Engineer: The target is a phage-related protein from the Terrabacteria group.

Target sequence: MRWTVLLSDEVRTWYVGLSPSGKAATDRIIERLATYGYMLRMPHSKPLGDGLHELRFVAEDVSRRITYVLDREHQAVTLTTFRKQRLNERAEILRARRAQSAHEKARAADKHEAMKKGRKKP

Starting minibinder: SALASTAPMSERERRRLLRLLRRALPPLPPPLPEPDEDEDEDDYFDPEDRFPQIEAAEFLIERGDARGARRFIRRARRRVRHYLARQRRARRQQ

Computed backbone of the complex, before any changes:
């Protein structure tokens, strides 16, 4: 079954600023994620632990990463994006974990609010 | 414009570029455990990025962008050569 890929504000803002070839490269990796979901593996995706993953590709001649999480509704939620450099990966992964935590907190708050009002939200 | 800069790529040129690509990005030994923090970023290559680099170059070739493909392959070859030189130096020091 095909997966829905949701772009965070950060990833969307970065994407809009890409050249046409950069957009094309990004479209291809997003399409792979939409097609394979949790089956997507190296070299295109690397698990980072605790449900965090990263897409790995080249856009605009630089090595690029997009971090994401998978959920139960066949949704992949992107979080952050960065250019892979020699010494930045640790800091960028920590930043992605903070974005993951914020996403999980927001989802929990939406579920709580929906139950309070008798609505159900995924 | 992009269309004015791109001429149809011959099958011979496509094959030559693919051969150059395979030579530039061969299978690589695993990374050094503790890289030098003073190493130049422009010379750095992460061997785990080998396949994404190959895909990017193949895409340029499929589009017929011969100049872009050559530039990309040349840069990748330079970085891989630096990577391999570092591996040889590290092995001699063990």
């Amino acid at each position: 079954m095909r997966w829905t890929v949701l772009l965070s504000d950060e990833v969307r803002t970065w994407y809009v600023g890409l050249s046409p070839s950069g957009k094309a490269a990004t479209d291809r990796i997003i399409e792979r994620l939409a097609t394979y979901g949790y089956m997507l593996r190296m070299p295109h995706s690397k698990p980072l632990g605790d449900g965090l993953h990263e897409l790995r590709f080249v856009a605009e001649d630089v090595s690029r990463r997009i971090t994401y999480v998978l959920d139960r509704e066949h949704q992949a939620v992107t979080l952050t994006t960065f250019r892979k450099q020699r010494l930045n990966e640790r800091a960028e992964i920590l930043r992605a974990r903070r974005a993951q935590s914020a996403h999980e907190k927001a989802r929990a708050a939406d579920k709580h609010e929906a139950m309070k009002k008798g609505r159900k939200k995924p | 414009s992009a269309l004015a800069s791109t001429a149809p790529m011959s099958e011979r040129e496509r094959r030559r570029l693919l051969r150059l690509l395979r030579r530039a990005l061969p299978p690589l030994p695993p990374p050094l455990p503790e890289p030098d923090e003073d190493e130049d970023e422009d010379d750095y290559f992460d061997p785990e990025d080998r396949f994404p680099q190959i895909e990017a170059a193949e895409f340029l070739i499929e589009r017929g962008d011969a100049r872009g493909a050559r530039r990309f392959i040349r840069r990748a070859r330079r970085r891989v050569r630096h990577y391999l030189a570092r591996q040889r130096r590290a092995r001699r020091q063990q």

Analyst: All structures and binding changes here are computed rather than measured, with outcomes reflecting how a structure prediction model scores each variant's interface.

Engineer: The first round is D46→S, in a binder loop. What happens?

Analyst: D46 only grazes target R56, R65 and K84, yet predicted affinity is far lower without it. The model cannot place the variant reliably. That basic patch probably favors a nearby negative charge, even without close contact.

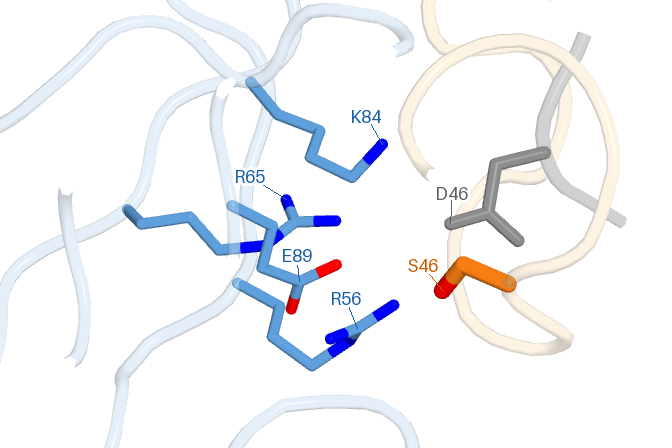
D46→S near target R56, R65 and K84, with the old side chain gray, the new one orange and target residues blue. Throughout, dashed lines are the polar contacts of just the one model drawn; some don't hold up in repeat predictions, and the text doesn't count them.

Engineer: What about E55→Q, in the binder's second helix?

Analyst: E55 forms a salt bridge with target R32 and a hydrogen bond with target H44. The variant is far inferior by the score, and its pose is uncertain. Glutamine keeps roughly the same shape, which suggests the charge matters.

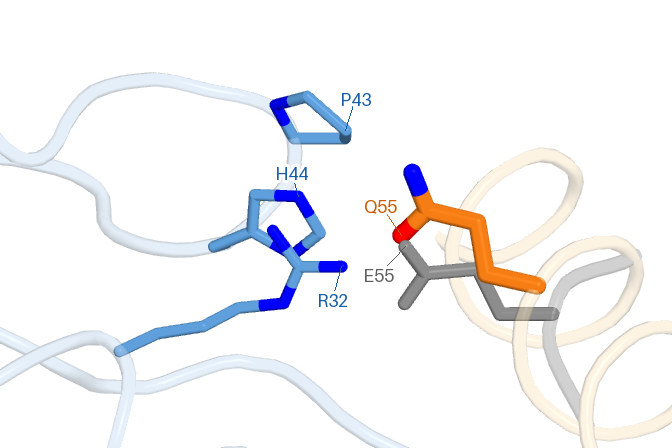
E55→Q beside target R32, P43 and H44.

Engineer: And P52→W, in the same helix?

Analyst: P52 rests against F57 on a target strand. The replacement underperforms in silico and has no dependable pose. Tryptophan may be too bulky here.

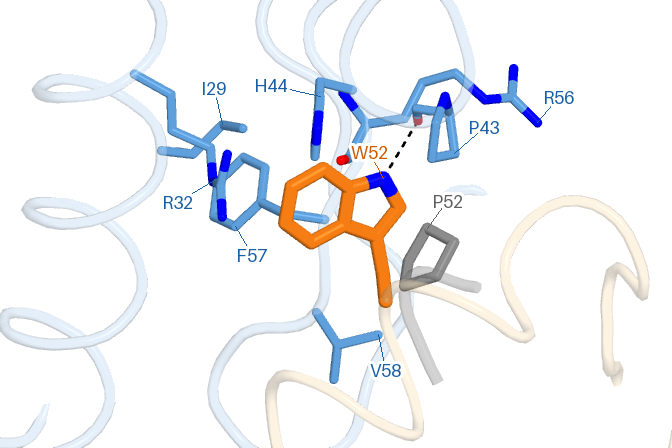
P52→W with target P43, H44, R56 and F57.

Engineer: How does D49→Q fare?

Analyst: D49, also in that helix, pairs with target R56 and R65 and hydrogen-bonds to target S63. The predicted effect is strongly negative, with no clear binding arrangement. A longer, neutral amide presumably cannot stand in for a carboxylate shared by arginines.

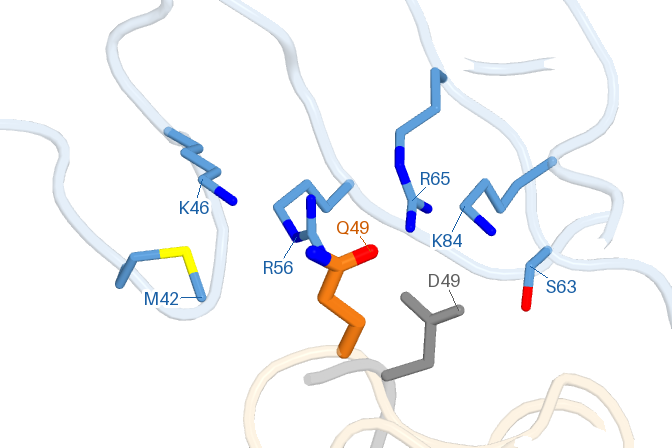
D49→Q near target R56, S63 and R65.

Engineer: Next comes a pair, E55→H/R63→H.

Analyst: Binder E55 engages target R32 and H44, while binder R63, further along the helix, just brushes target S21. By the model, the variant is much less likely to bind, and its placement is unresolved. Losing the salt bridge is a plausible cause, but this round cannot separate the replacements.

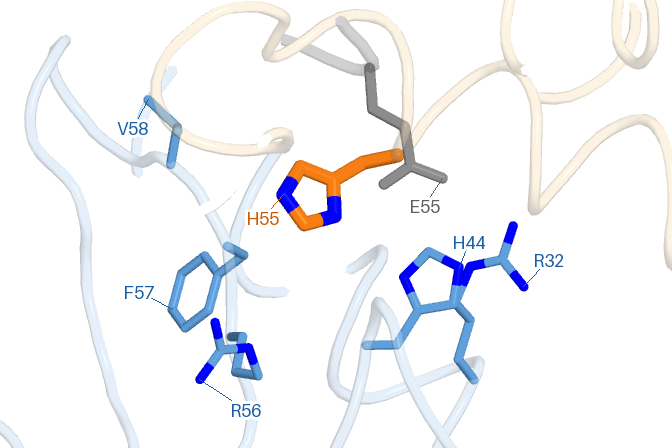
E55→H from the paired replacement, with target R32 and H44.

Engineer: What does E55→H do alone?

Analyst: It removes the same partner of target R32 and H44, and predicted affinity is again far lower than for the parent, still the starting design. No reliable pose emerges. This replacement is enough for a large loss, probably because histidine offers arginine no negative charge.

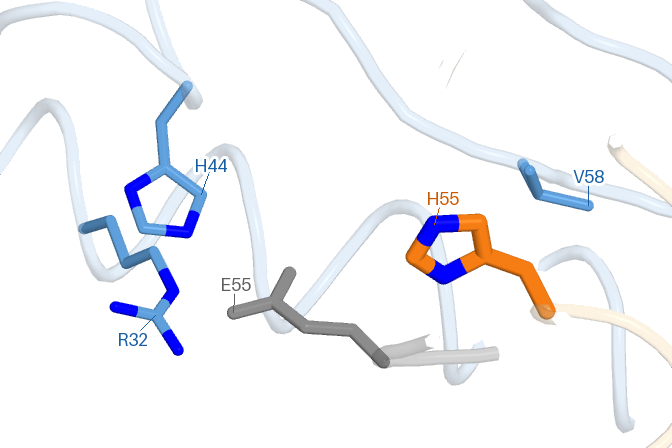
E55→H alone, with target R32, H44 and V58.

Engineer: What about P52→L/F59→L?

Analyst: P52 touches target F57, and F59, in the same binder helix, lies against A24 and R28 on a target helix. The pair outperforms the parent in silico and is carried forward. L52 reaches target P43 and R56 as well as F57, while L59 keeps R28. Leucine may fit either site more comfortably, but neither replacement can take the credit alone.

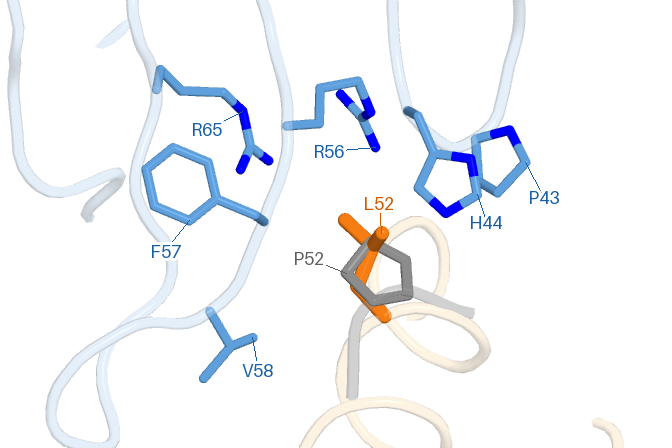
P52→L against target P43, R56 and F57.

Engineer: On that new parent, how does L52→W do?

Analyst: L52 sits among target P43, R56 and F57. The variant is far inferior by the score and cannot be docked with confidence. Tryptophan has now lost to both proline and leucine, pointing to a size limit.

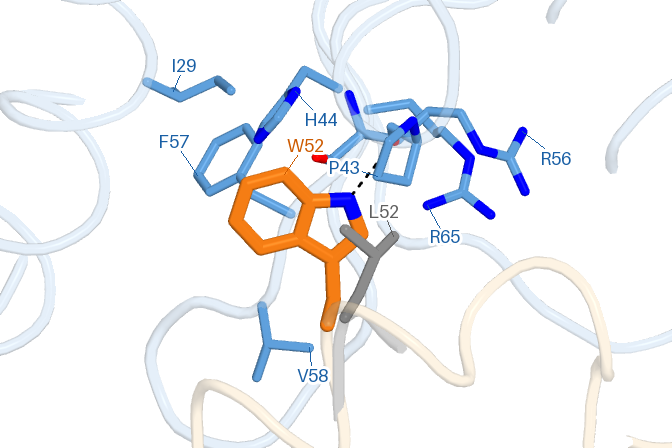
L52→W among target P43, H44, R56 and F57.

Engineer: And E41→R/D49→S?

Analyst: E41, in the binder loop, lies against target Q85 and R86 and hydrogen-bonds to the R86 backbone. D49 holds target R56, R65 and S63. The predicted effect is strongly negative, leaving no trustworthy pose. Removing acids and adding arginine probably suits this basic surface poorly, though each replacement's share is unknown.

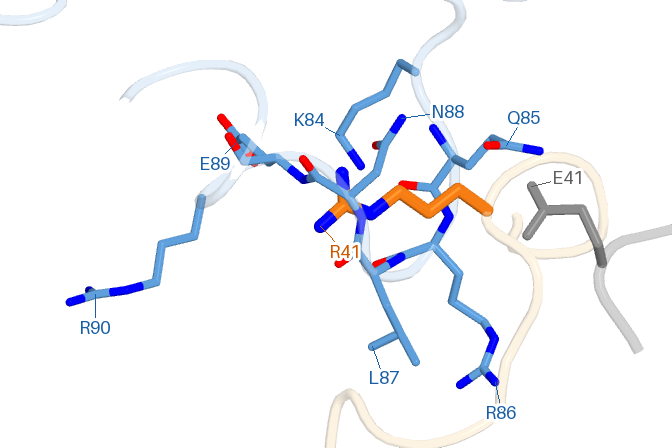
E41→R near target K84, Q85 and R86.

Engineer: Back in the second helix, what does Q53→W do?

Analyst: Q53 makes only glancing contact with target V58 and S63. Predicted affinity is higher, so this becomes the parent. W53 covers target V58, D61 and V62 and hydrogen-bonds to S63, likely burying surface that glutamine leaves open. Elsewhere, binder D42 gains a salt bridge with target R83, and binder Y44 picks up target K84 and Q85.

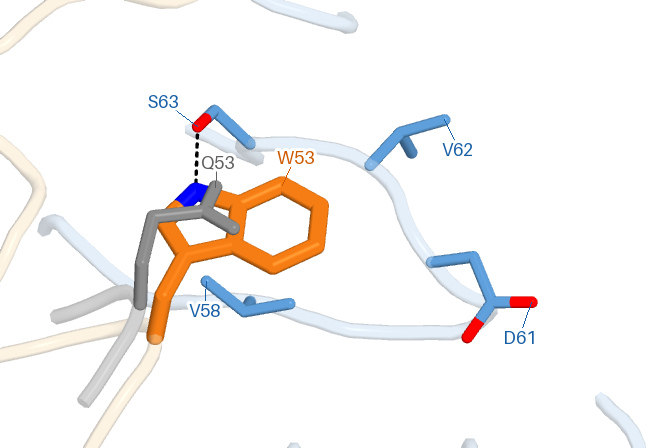
Q53→W with target V58, D61, V62 and S63.

Engineer: What about E41→D/L52→P?

Analyst: E41 touches target Q85 and the R86 backbone, and L52 touches target P43, R56 and F57. The variant is about level by the score, so the parent stays. D41 only skims target R83 and Q85, while P52 keeps P43 and F57. Shifts elsewhere may offset each other: binder D46 gains a salt bridge with target R56, for instance, while binder L59 leaves target R28.

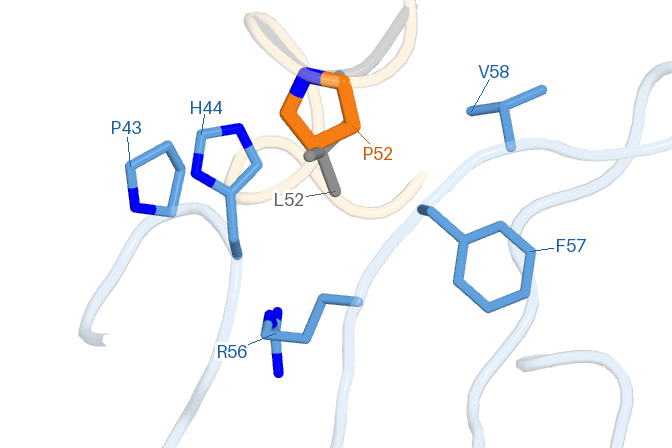
L52→P beside target P43, R56 and F57.

Engineer: How does E55→S compare?

Analyst: E55 still bonds with target R32 and H44. With serine, the design is less likely to bind, by the model. S55 loses both partners and merely brushes target R28. It is short and neutral, and all the replacements here fit a need for negative charge.

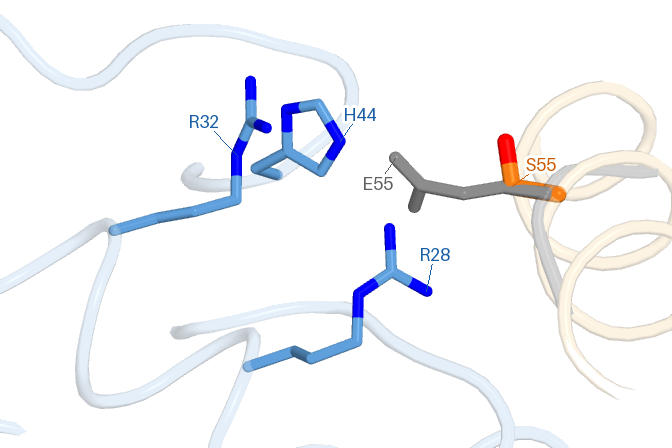
E55→S near target R28, R32 and H44.

Engineer: And F72→L, in the binder's third helix?

Analyst: F72 leans on target V58 and D61. The variant is superior by the score and becomes the parent. L72 keeps only D61, but binder L59 gains target A24 and A25, and binder E55 gains a backbone hydrogen bond with target R28. Salt bridges from binder D42 to target R83 and binder R75 to target D61 disappear. The smaller side chain may let the second helix settle closer, though the contacts at 72 alone don't explain the gain.

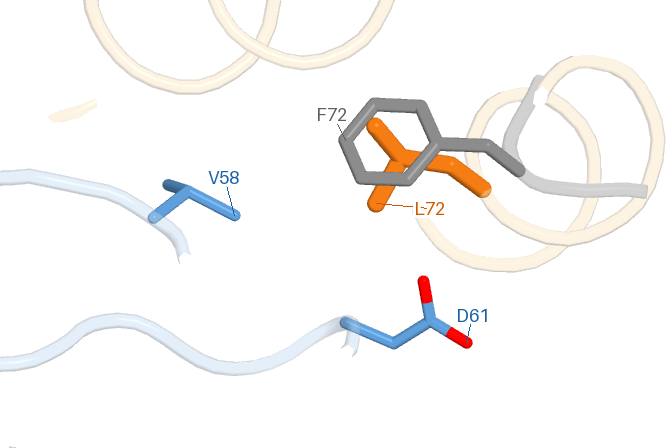
F72→L beside target V58 and D61.

Engineer: What happens with L52→S?

Analyst: L52 again starts against target P43, R56 and F57. Predicted affinity is essentially unchanged, and leucine stays. S52 retains only F57, while binder E48 gains a salt bridge with target K46. Leucine's extra packing seems dispensable in this parent.

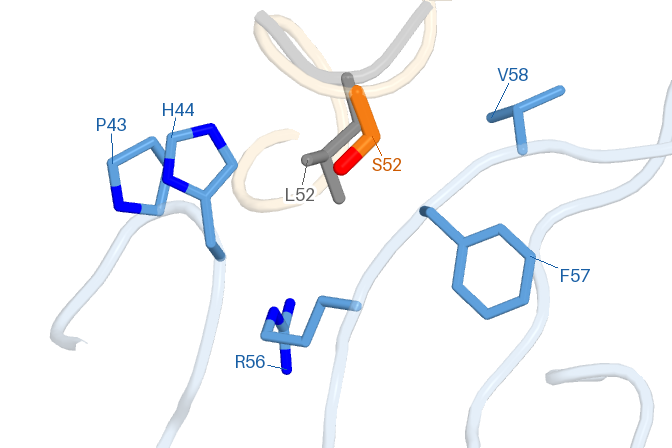
L52→S with target P43, R56 and F57.

Engineer: And its neighbor, W53→P?

Analyst: W53 lies over target V58 and V62 and hydrogen-bonds to S63. The variant underperforms badly in silico. P53 scarcely reaches V58, and binder F51 loses target P43. Proline gives up the broad ring and its hydrogen bond, and may also distort the helix.

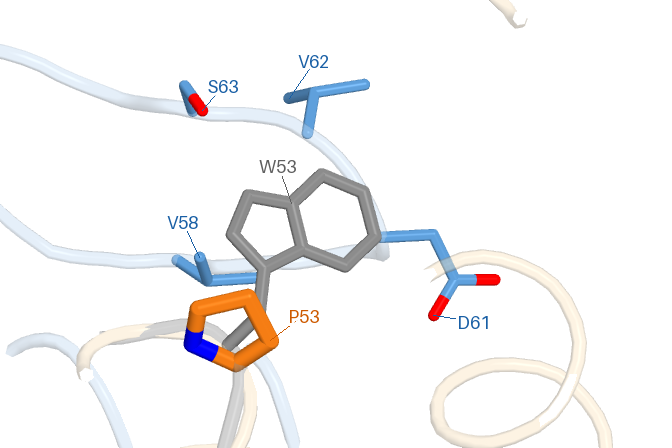
W53→P near target V58, V62 and S63.

Engineer: What does D49→K do?

Analyst: D49 bridges target R56 and R65 and bonds to S63. The predicted effect is sharply negative. K49 hardly touches S63, and the binder loop loses hydrogen bonds to target K84 and R86. Since neutral glutamine also fares poorly, losing the acid is probably the main problem, with repulsion perhaps adding to it.

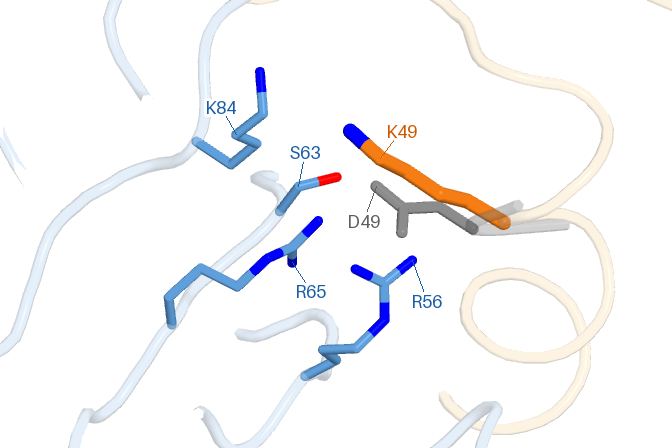
D49→K near target R56, S63 and R65.

Engineer: Which design comes out best overall?

Analyst: The one carrying P52→L/Q53→W/F59→L/F72→L. Its predicted affinity is far higher than the starting design's, and its interface is modelled with confidence.

Final sequence: SALASTAPMSERERRRLLRLLRRALPPLPPPLPEPDEDEDEDDYFDPEDRFLWIEAAELLIERGDARGARRLIRRARRRVRHYLARQRRARRQQ

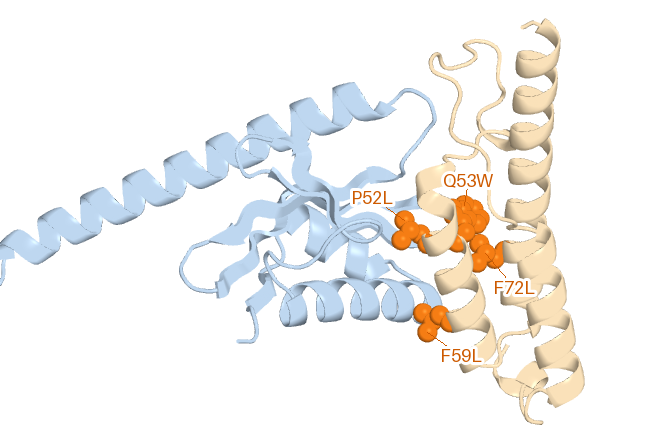
The final complex, with the target pale blue, the binder pale orange and side chains that differ from the start as orange spheres.

Engineer: So what does this target want from a binder?

Analyst: The predictions favor acids facing its arginines: binder D49 at target R56 and R65, binder D46 beside that patch, and binder E55 at target R32 and H44. They also favor a large aromatic, tryptophan, at binder 53, over target V58 and V62. Leucine is preferred to phenylalanine at binder 72, and leucine appears to suit 59, although that replacement is never isolated. Binder 52 accepts leucine, proline or serine. The binder's acidic loop and Y44 line target K84 through R86 in the model, though no round tests those contacts alone.

The predictions disfavor removing the charge at binder 46, 49 or 55, reversing it at 49, crowding 52 with tryptophan, or putting proline at 53.